Q: The target is a VRR-NUC domain-containing protein: MSQTRNTPAKGPSAATSRILGQSAAHLPAMTERNLQSAVIKLAKFHGYEVTYHTHDSRRSQPGFPDLVLASTRRGRLLFRELKTDKGRMTADQRQVLDVLAAVGADAGVWRPADLVSGRIQAELSGDF

The starting minibinder is: MKTVKEIQEEARRFMEENVDELTPKERELYAAGKAMVERLYERAKRRNGGKVPKLVQEILASIIFVINATFREIILARR

Structure prediction before any mutation:
């Protein structure tokens, strides 16, 4: 096994494990639905009082991100597409994320590996 | 059956009429979200010679809808 995102130095933070109530051993096997539940819990802990996920494509542009997170305290609004570690981005999803980024929105993709590495927590906290 | 446009317009109208039911902190976040969409629109306009492409318009409309629907649910949960 090569040195990839699963290196011990990048494991989930203690706060992440405590908030999710699960050992780190469960995180790499997440489905997209399980990832959604976990990141919503983590976001609420980090002060994102408003969480909304877009389940109905009839209400949104095809490829629109799964999750919108907002925090009054942090003054932040995040758009995040959720995928399994193996999940591929569709052309519509890539297009929407690219447009959001081009116009200055905080848009990105989260996968279980990003939860395991602590990247999701770092992005939610903004290091500030 | 309601169209996407009608669903989005209903949420916009609801918030136009009810924004003062938000707490001061919620109004700040709502206003910040709306201001961000306005900046995204203006940036898109500048990048496209003064005209916003149809796809960008639809994406911005989806952002507006998500913001409006989210704050509508906050208001409705209190009633």
């Amino acid at each position: 096994m090569s040195q990839t995102r699963n290196t011990p130095a990048k494991g989930p933070s203690a706060a992440t494990s405590r908030i999710l109530g699960q050992s780190a051993a469960h995180l790499p096997a997440m489905t997209e639905r399980n990832l959604q539940s976990a990141v919503i819990k983590l976001a609420k802990f980090h002060g994102y009082e408003v969480t909304y996920h877009t389940h109905d494509s009839r209400r949104s542009q095809p490829g629109f991100p799964d999750l919108v997170l907002a925090s009054t305290r942090r003054g932040r609004l995040l758009f995040r597409e959720l995928k399994t570690d193996k999940g591929r981005m569709t052309a519509d999803q890539r297009q929407v994320l690219d447009v959001l980024a081009a116009v200055g929105a905080d848009a990105g993709v989260w996968r279980p590996a990003d939860l395991v590495s602590g990247r999701i927590q770092a992005e939610l906290s903004g290091d500030f | 059956m309601k169209t996407v446009k009608e669903i989005q317009e209903e949420a916009r109208r609801f918030m136009e009429e009810n924004v003062d039911e938000l707490t001061p902190k919620e109004r700040e976040l709502y206003a910040a979200g709306k201001a961000m969409v306005e900046r995204l629109y203006e940036r898109a306009k500048r990048r496209n010679g003064g005209k916003v492409p149809k796809l960008v318009q639809e994406i911005l409309a989806s952002i507006i809808f998500v913001i409006n629907a989210t704050f509508r649910e906050i208001i409705l949960a209190r009633r």

A: Every structure and binding effect discussed here is computed, not measured.

Q: Do L40Q and R43E, in the binder's second helix, strengthen its hold on the target?

A: The start has no reliably modelled pose, so the old contacts are unknown. No, predicted binding gets weaker, and the start remains the current lead. The variant cannot be placed either, so contacts offer no explanation.

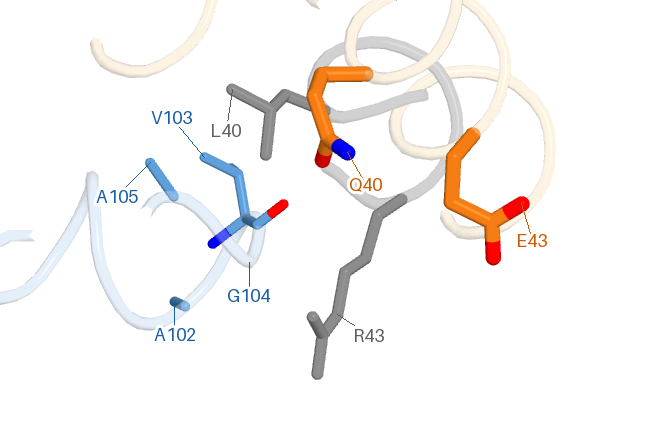
L40Q and R43E near target A102, V103, G104 and A105, with old side chains gray, new ones orange and target residues blue. Here and below, any dashes link polar atoms that lie close in one sampled model; the text goes by what most predictions agree on, which may be fewer bonds.

Q: I'm deciding whether to order V4F, in the first helix. Does it bind better or worse?

A: V4 has no known partners. Predicted binding is about the same, so valine stays. The pose remains uncertain with the larger aromatic ring.

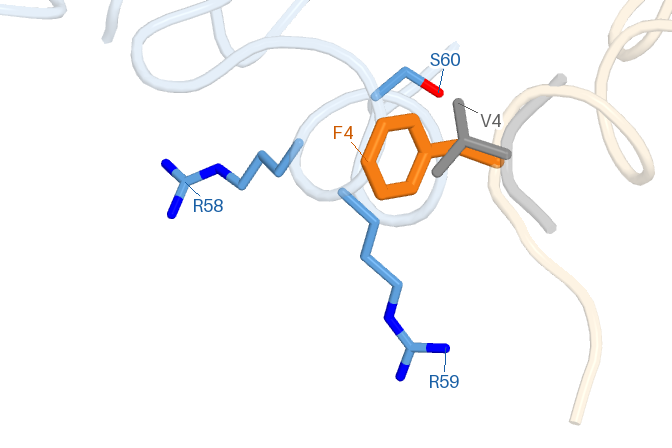
V4F near target R58, R59 and S60.

Q: Does a design with V4R and, in the third helix, F65Y bind more tightly?

A: Neither old residue can be placed against the target. Yes, predicted binding is tighter, and this becomes the current lead. R4 lies against target R58, R59 and S60, hydrogen-bonding to the S60 backbone, while Y65 touches and hydrogen-bonds to target R59. These polar groups may anchor the binder, though their contributions cannot be separated.

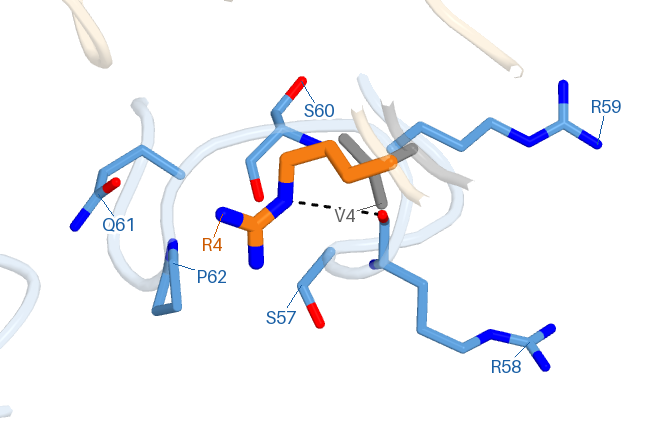
V4R beside target S57 through P62.

Q: Could I63A give a tighter hold?

A: I63, in the third helix, rests against target F64 and F79. Yes, the predicted hold is tighter, and the substitution is kept. Alanine touches both rings too, so a smaller side chain may simply fit more comfortably.

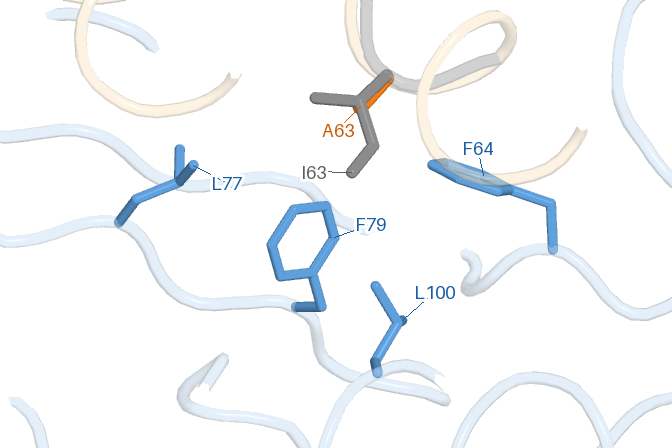
I63A among target F64, L77, F79 and L100.

Q: Do R47Y and T70I push affinity up or down?

A: R47, in the second helix, hydrogen-bonds to the backbone of target A102; T70, in the third, contacts target Y52. Predicted affinity goes down, so neither is kept. Y47 finds no lasting partner, while I70 still meets target Y52 and binder I7 gains target R58. The lost hydrogen bond is a plausible cause, but it is not isolated.

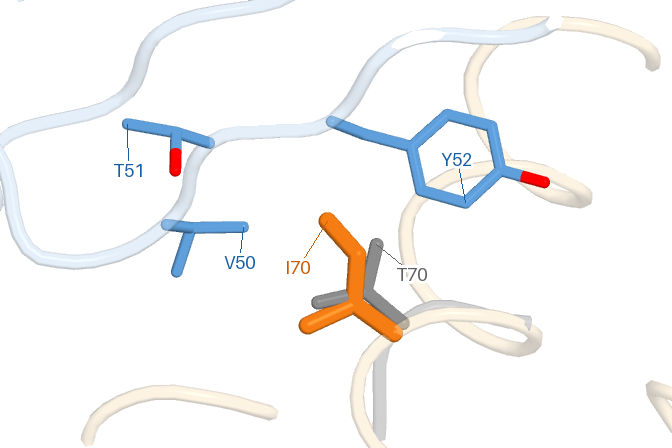
T70I beside target V50, T51 and Y52.

Q: Would S62L outcompete the current lead?

A: S62, in the third helix, touches target S60 and F64 and hydrogen-bonds to the Q61 backbone. No, it is predicted to lose by a wide margin, so serine stays. Leucine contacts target Q61 and F64 without that bond. Binder R4 and Q8 also lose their interactions with target R59, and L55 leaves target Q61, suggesting that the bulk displaces this target segment.

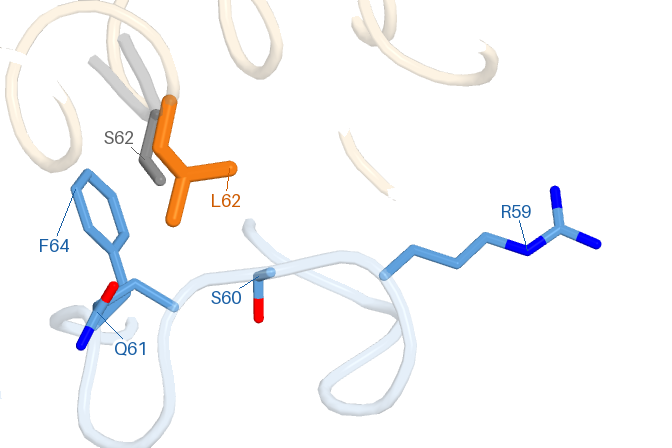
S62L beside target R59, S60, Q61 and F64.

Q: Does L29E strengthen the hold?

A: L29, in the second helix, leans on target E49. Yes, predicted binding strengthens greatly, making this the current lead. E29 still touches target E49, bringing negative charges together, so that contact doesn't explain the gain. Binder I67 and T70 now reach target V50 while A63 leaves target F64, perhaps reflecting a helpful shift of the third helix.

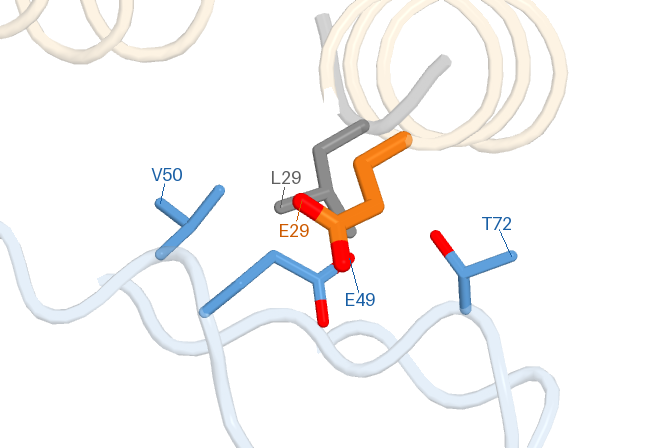
L29E near target E49, V50 and T72.

Q: Would G33A be a better or worse binder to order?

A: G33, in the second helix, has no persistent target contact. Predicted binding is about the same, and glycine stays. The added methyl grazes target V50 and A70 while binder I67 loses target V50, possibly an even trade.

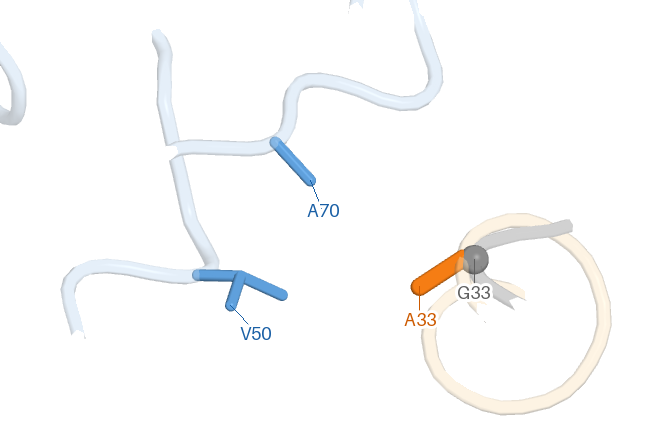
G33A near target V50 and A70.

Q: Does the design with A63Y and I67L bind more tightly?

A: In the third helix, A63 contacts target F79 and I67 contacts target V50. No, predicted binding is far weaker, and both are dropped. Y63 reaches target F64, L77 and F79, but L67 has no stable contact. Binder R4 and I59 lose target Q61, and M36 loses target R76. Crowding at 63 would fit alanine's advantage over isoleucine, though I67L may share the blame.

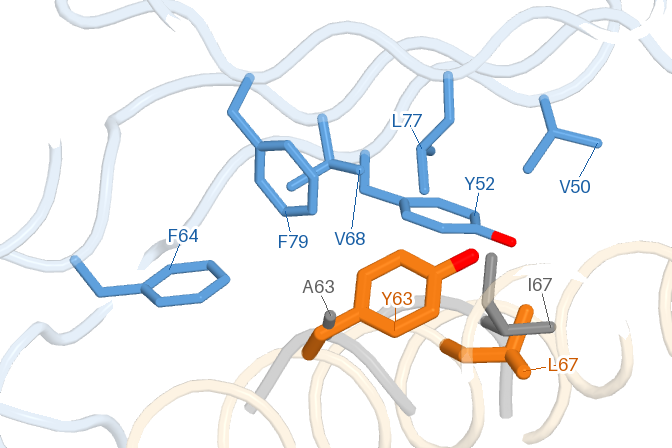
A63Y and I67L among target V50, F64, L77 and F79.

Q: Could R4Q with V66D tighten the hold?

A: R4 runs along target R58 through Q61; V66, in the third helix, sits against target Y52 and V68. No, the modelled hold is looser, so the current lead stands. Q4 retains only target R59 and S60, and D66 trades its hydrophobic contacts for a hydrogen bond to target T54. Binder I67 and A69 also leave target V50 and Y52, respectively. Shorter reach at 4 and a charge on a nonpolar patch could both hurt.

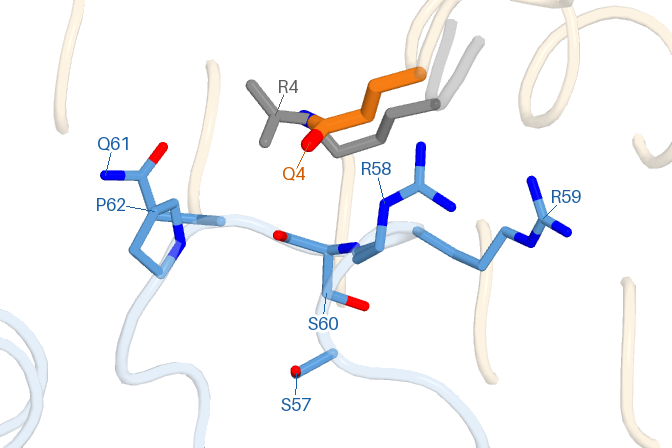
R4Q beside target S57 through P62.

Q: Which way does E29M push affinity?

A: E29 sits against the similarly charged target E49. Predicted affinity goes down, so glutamate stays. Methionine contacts target E49 and T72, while binder A63 regains target F64 and I67 loses target V50. That partly reverses the changes seen with L29E, hinting that nonpolar residues here seat the binder less well.

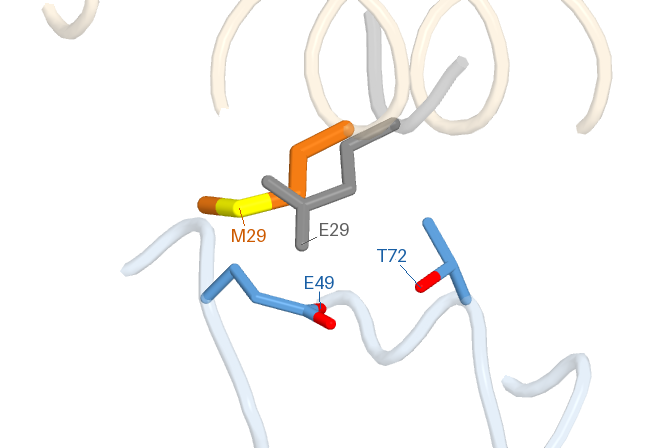
E29M near target E49 and T72.

Q: Would T3Q with F71Y outcompete the current lead?

A: T3, in the opening loop, has no steady partner; F71, in the third helix, contacts target V50. Plausibly not; the predictions look evenly matched, and neither is kept. Q3 brushes target R58 and Y71 brushes target E49. Elsewhere, binder R4 swaps target Q61 for a hydrogen bond to the S57 backbone, and V66 swaps target Y52 for T51, so gains and losses may cancel.

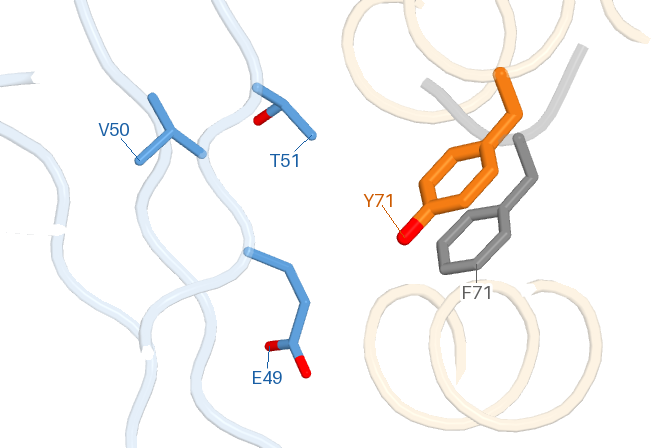
F71Y near target E49, V50 and T51.

Q: Do E58S and V66A strengthen binding?

A: E58, in the third helix, only skims target Q61; V66 contacts target Y52 and V68. Yes, predicted binding strengthens, and both join the current lead. S58 hydrogen-bonds to target Q61, and A66 keeps valine's partners. Binder A63 gains target F64 and Y65 gains target Y52, although R4 leaves target R58. The smaller pair may let the helix settle closer.

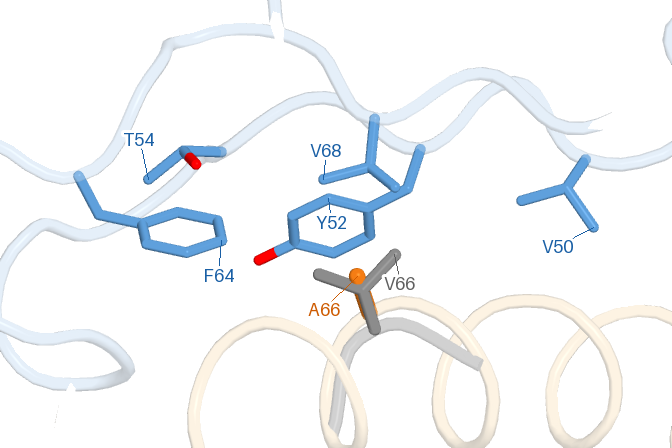
V66A among target V50, Y52, T54, F64 and V68.

Q: If I order S58E with A69S, should I expect better or worse binding?

A: S58 hydrogen-bonds to target Q61; A69, further along the helix, touches target Y52. Expected binding is about the same, so neither is adopted. E58 hardly reaches target Q61, and S69 keeps target Y52. The bond at 58 thus seems dispensable, which points toward V66A for the preceding gain without isolating it.

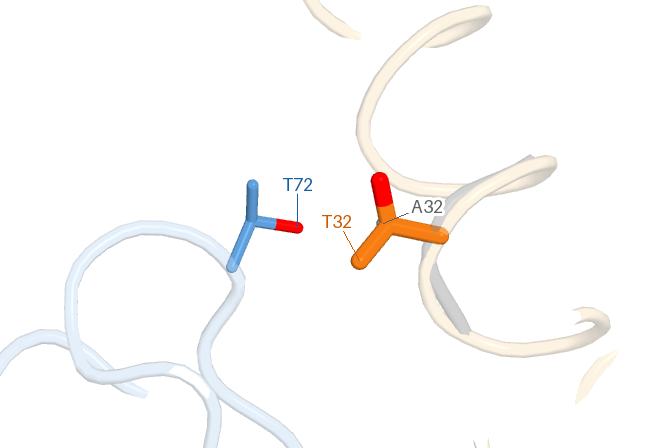
A32T beside target T72.

Q: That passes over M1A with A32T, which comes just before it and starts from the same current lead. Does that design bind more tightly?

A: M1, in the opening loop, grazes target R58; A32, in the second helix, contacts target T72. No, predicted binding is essentially unchanged, and neither is kept. A1 has no lasting contact and T32 keeps target T72, so the interface apparently changes little.

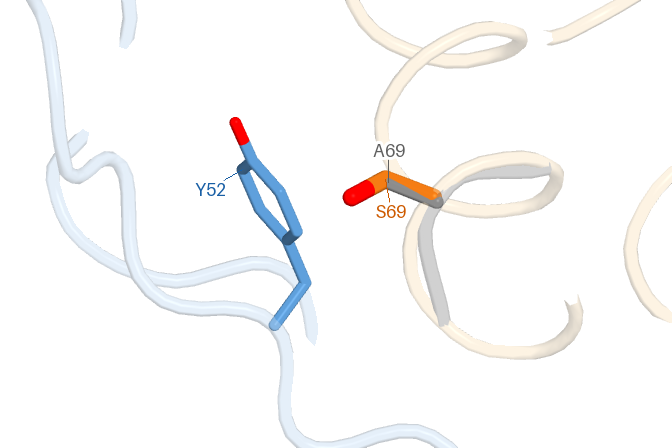
A69S beside target Y52.

Q: Could I7A give a tighter hold?

A: I7, in the first helix, rests on target R59. No, the computed hold stays similar, and isoleucine remains. Alanine still touches target R59, suggesting the extra bulk contributes little.

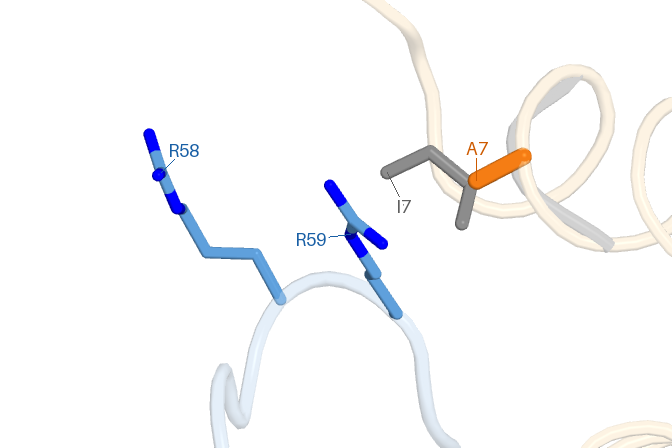
I7A near target R58 and R59.

Q: Do L60H and I67Q move affinity up or down?

A: In the third helix, L60 lightly touches target L100 and I67 contacts target V50. Predicted affinity goes down, so neither is kept. H60 has no stable partner, and Q67 moves to target T51. Among other shifts, binder R4 loses target Q61 and V56 loses target V99. Polar side chains probably suit these nonpolar surfaces poorly, though either substitution could be responsible.

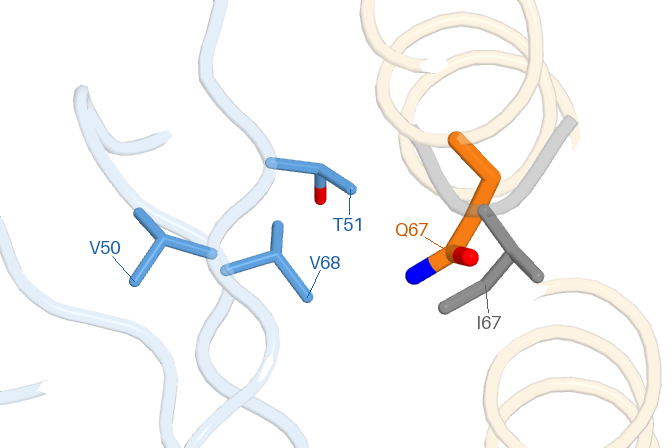
I67Q near target V50, T51 and V68.

Q: Which design is best overall?

A: The one carrying V4R, L29E, E58S, I63A, F65Y and V66A, with a confidently modelled interface and far better predicted binding than the start: MKTRKEIQEEARRFMEENVDELTPKEREEYAAGKAMVERLYERAKRRNGGKVPKLVQSILASAIYAINATFREIILARR

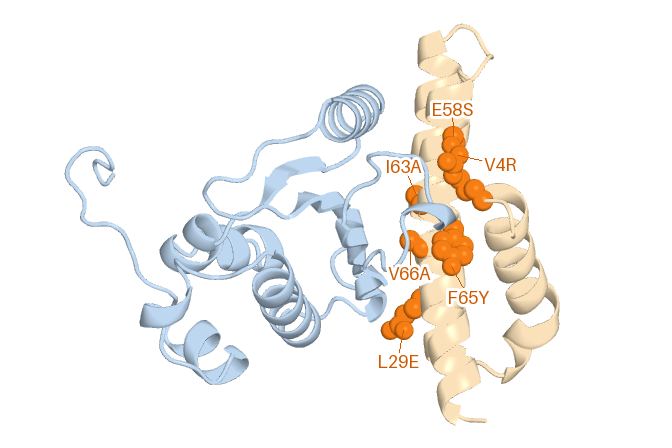
The final complex, with the target pale blue, the binder pale orange and side chains that differ from the start as orange spheres.

Q: What does this target want from a binder?

A: The predictions favor hydrogen bonds to target R59, S60 and Q61, supplied by binder R4, Q8, Y65 and the compact S62. They favor small nonpolar residues at binder 63, facing target F64 and F79, and probably at 66, facing target Y52 and V68. Larger hydrophobic residues flank these: I59 against target F64, V96, V99 and L100, and I67 and F71 against target V50.

On the binder's second helix, M36 and L40 cover target L77, F79 and V103, while R43 and R47 hydrogen-bond to the target backbone from A102 to G104. Glutamate is favored over leucine or methionine at 29, despite nearby target E49.

The predictions argue against bulk at binder 62 and 63 and, less certainly because those substitutions come in pairs, against aspartate at 66, polar residues at 60 and 67, and replacing the arginines at 4 and 47.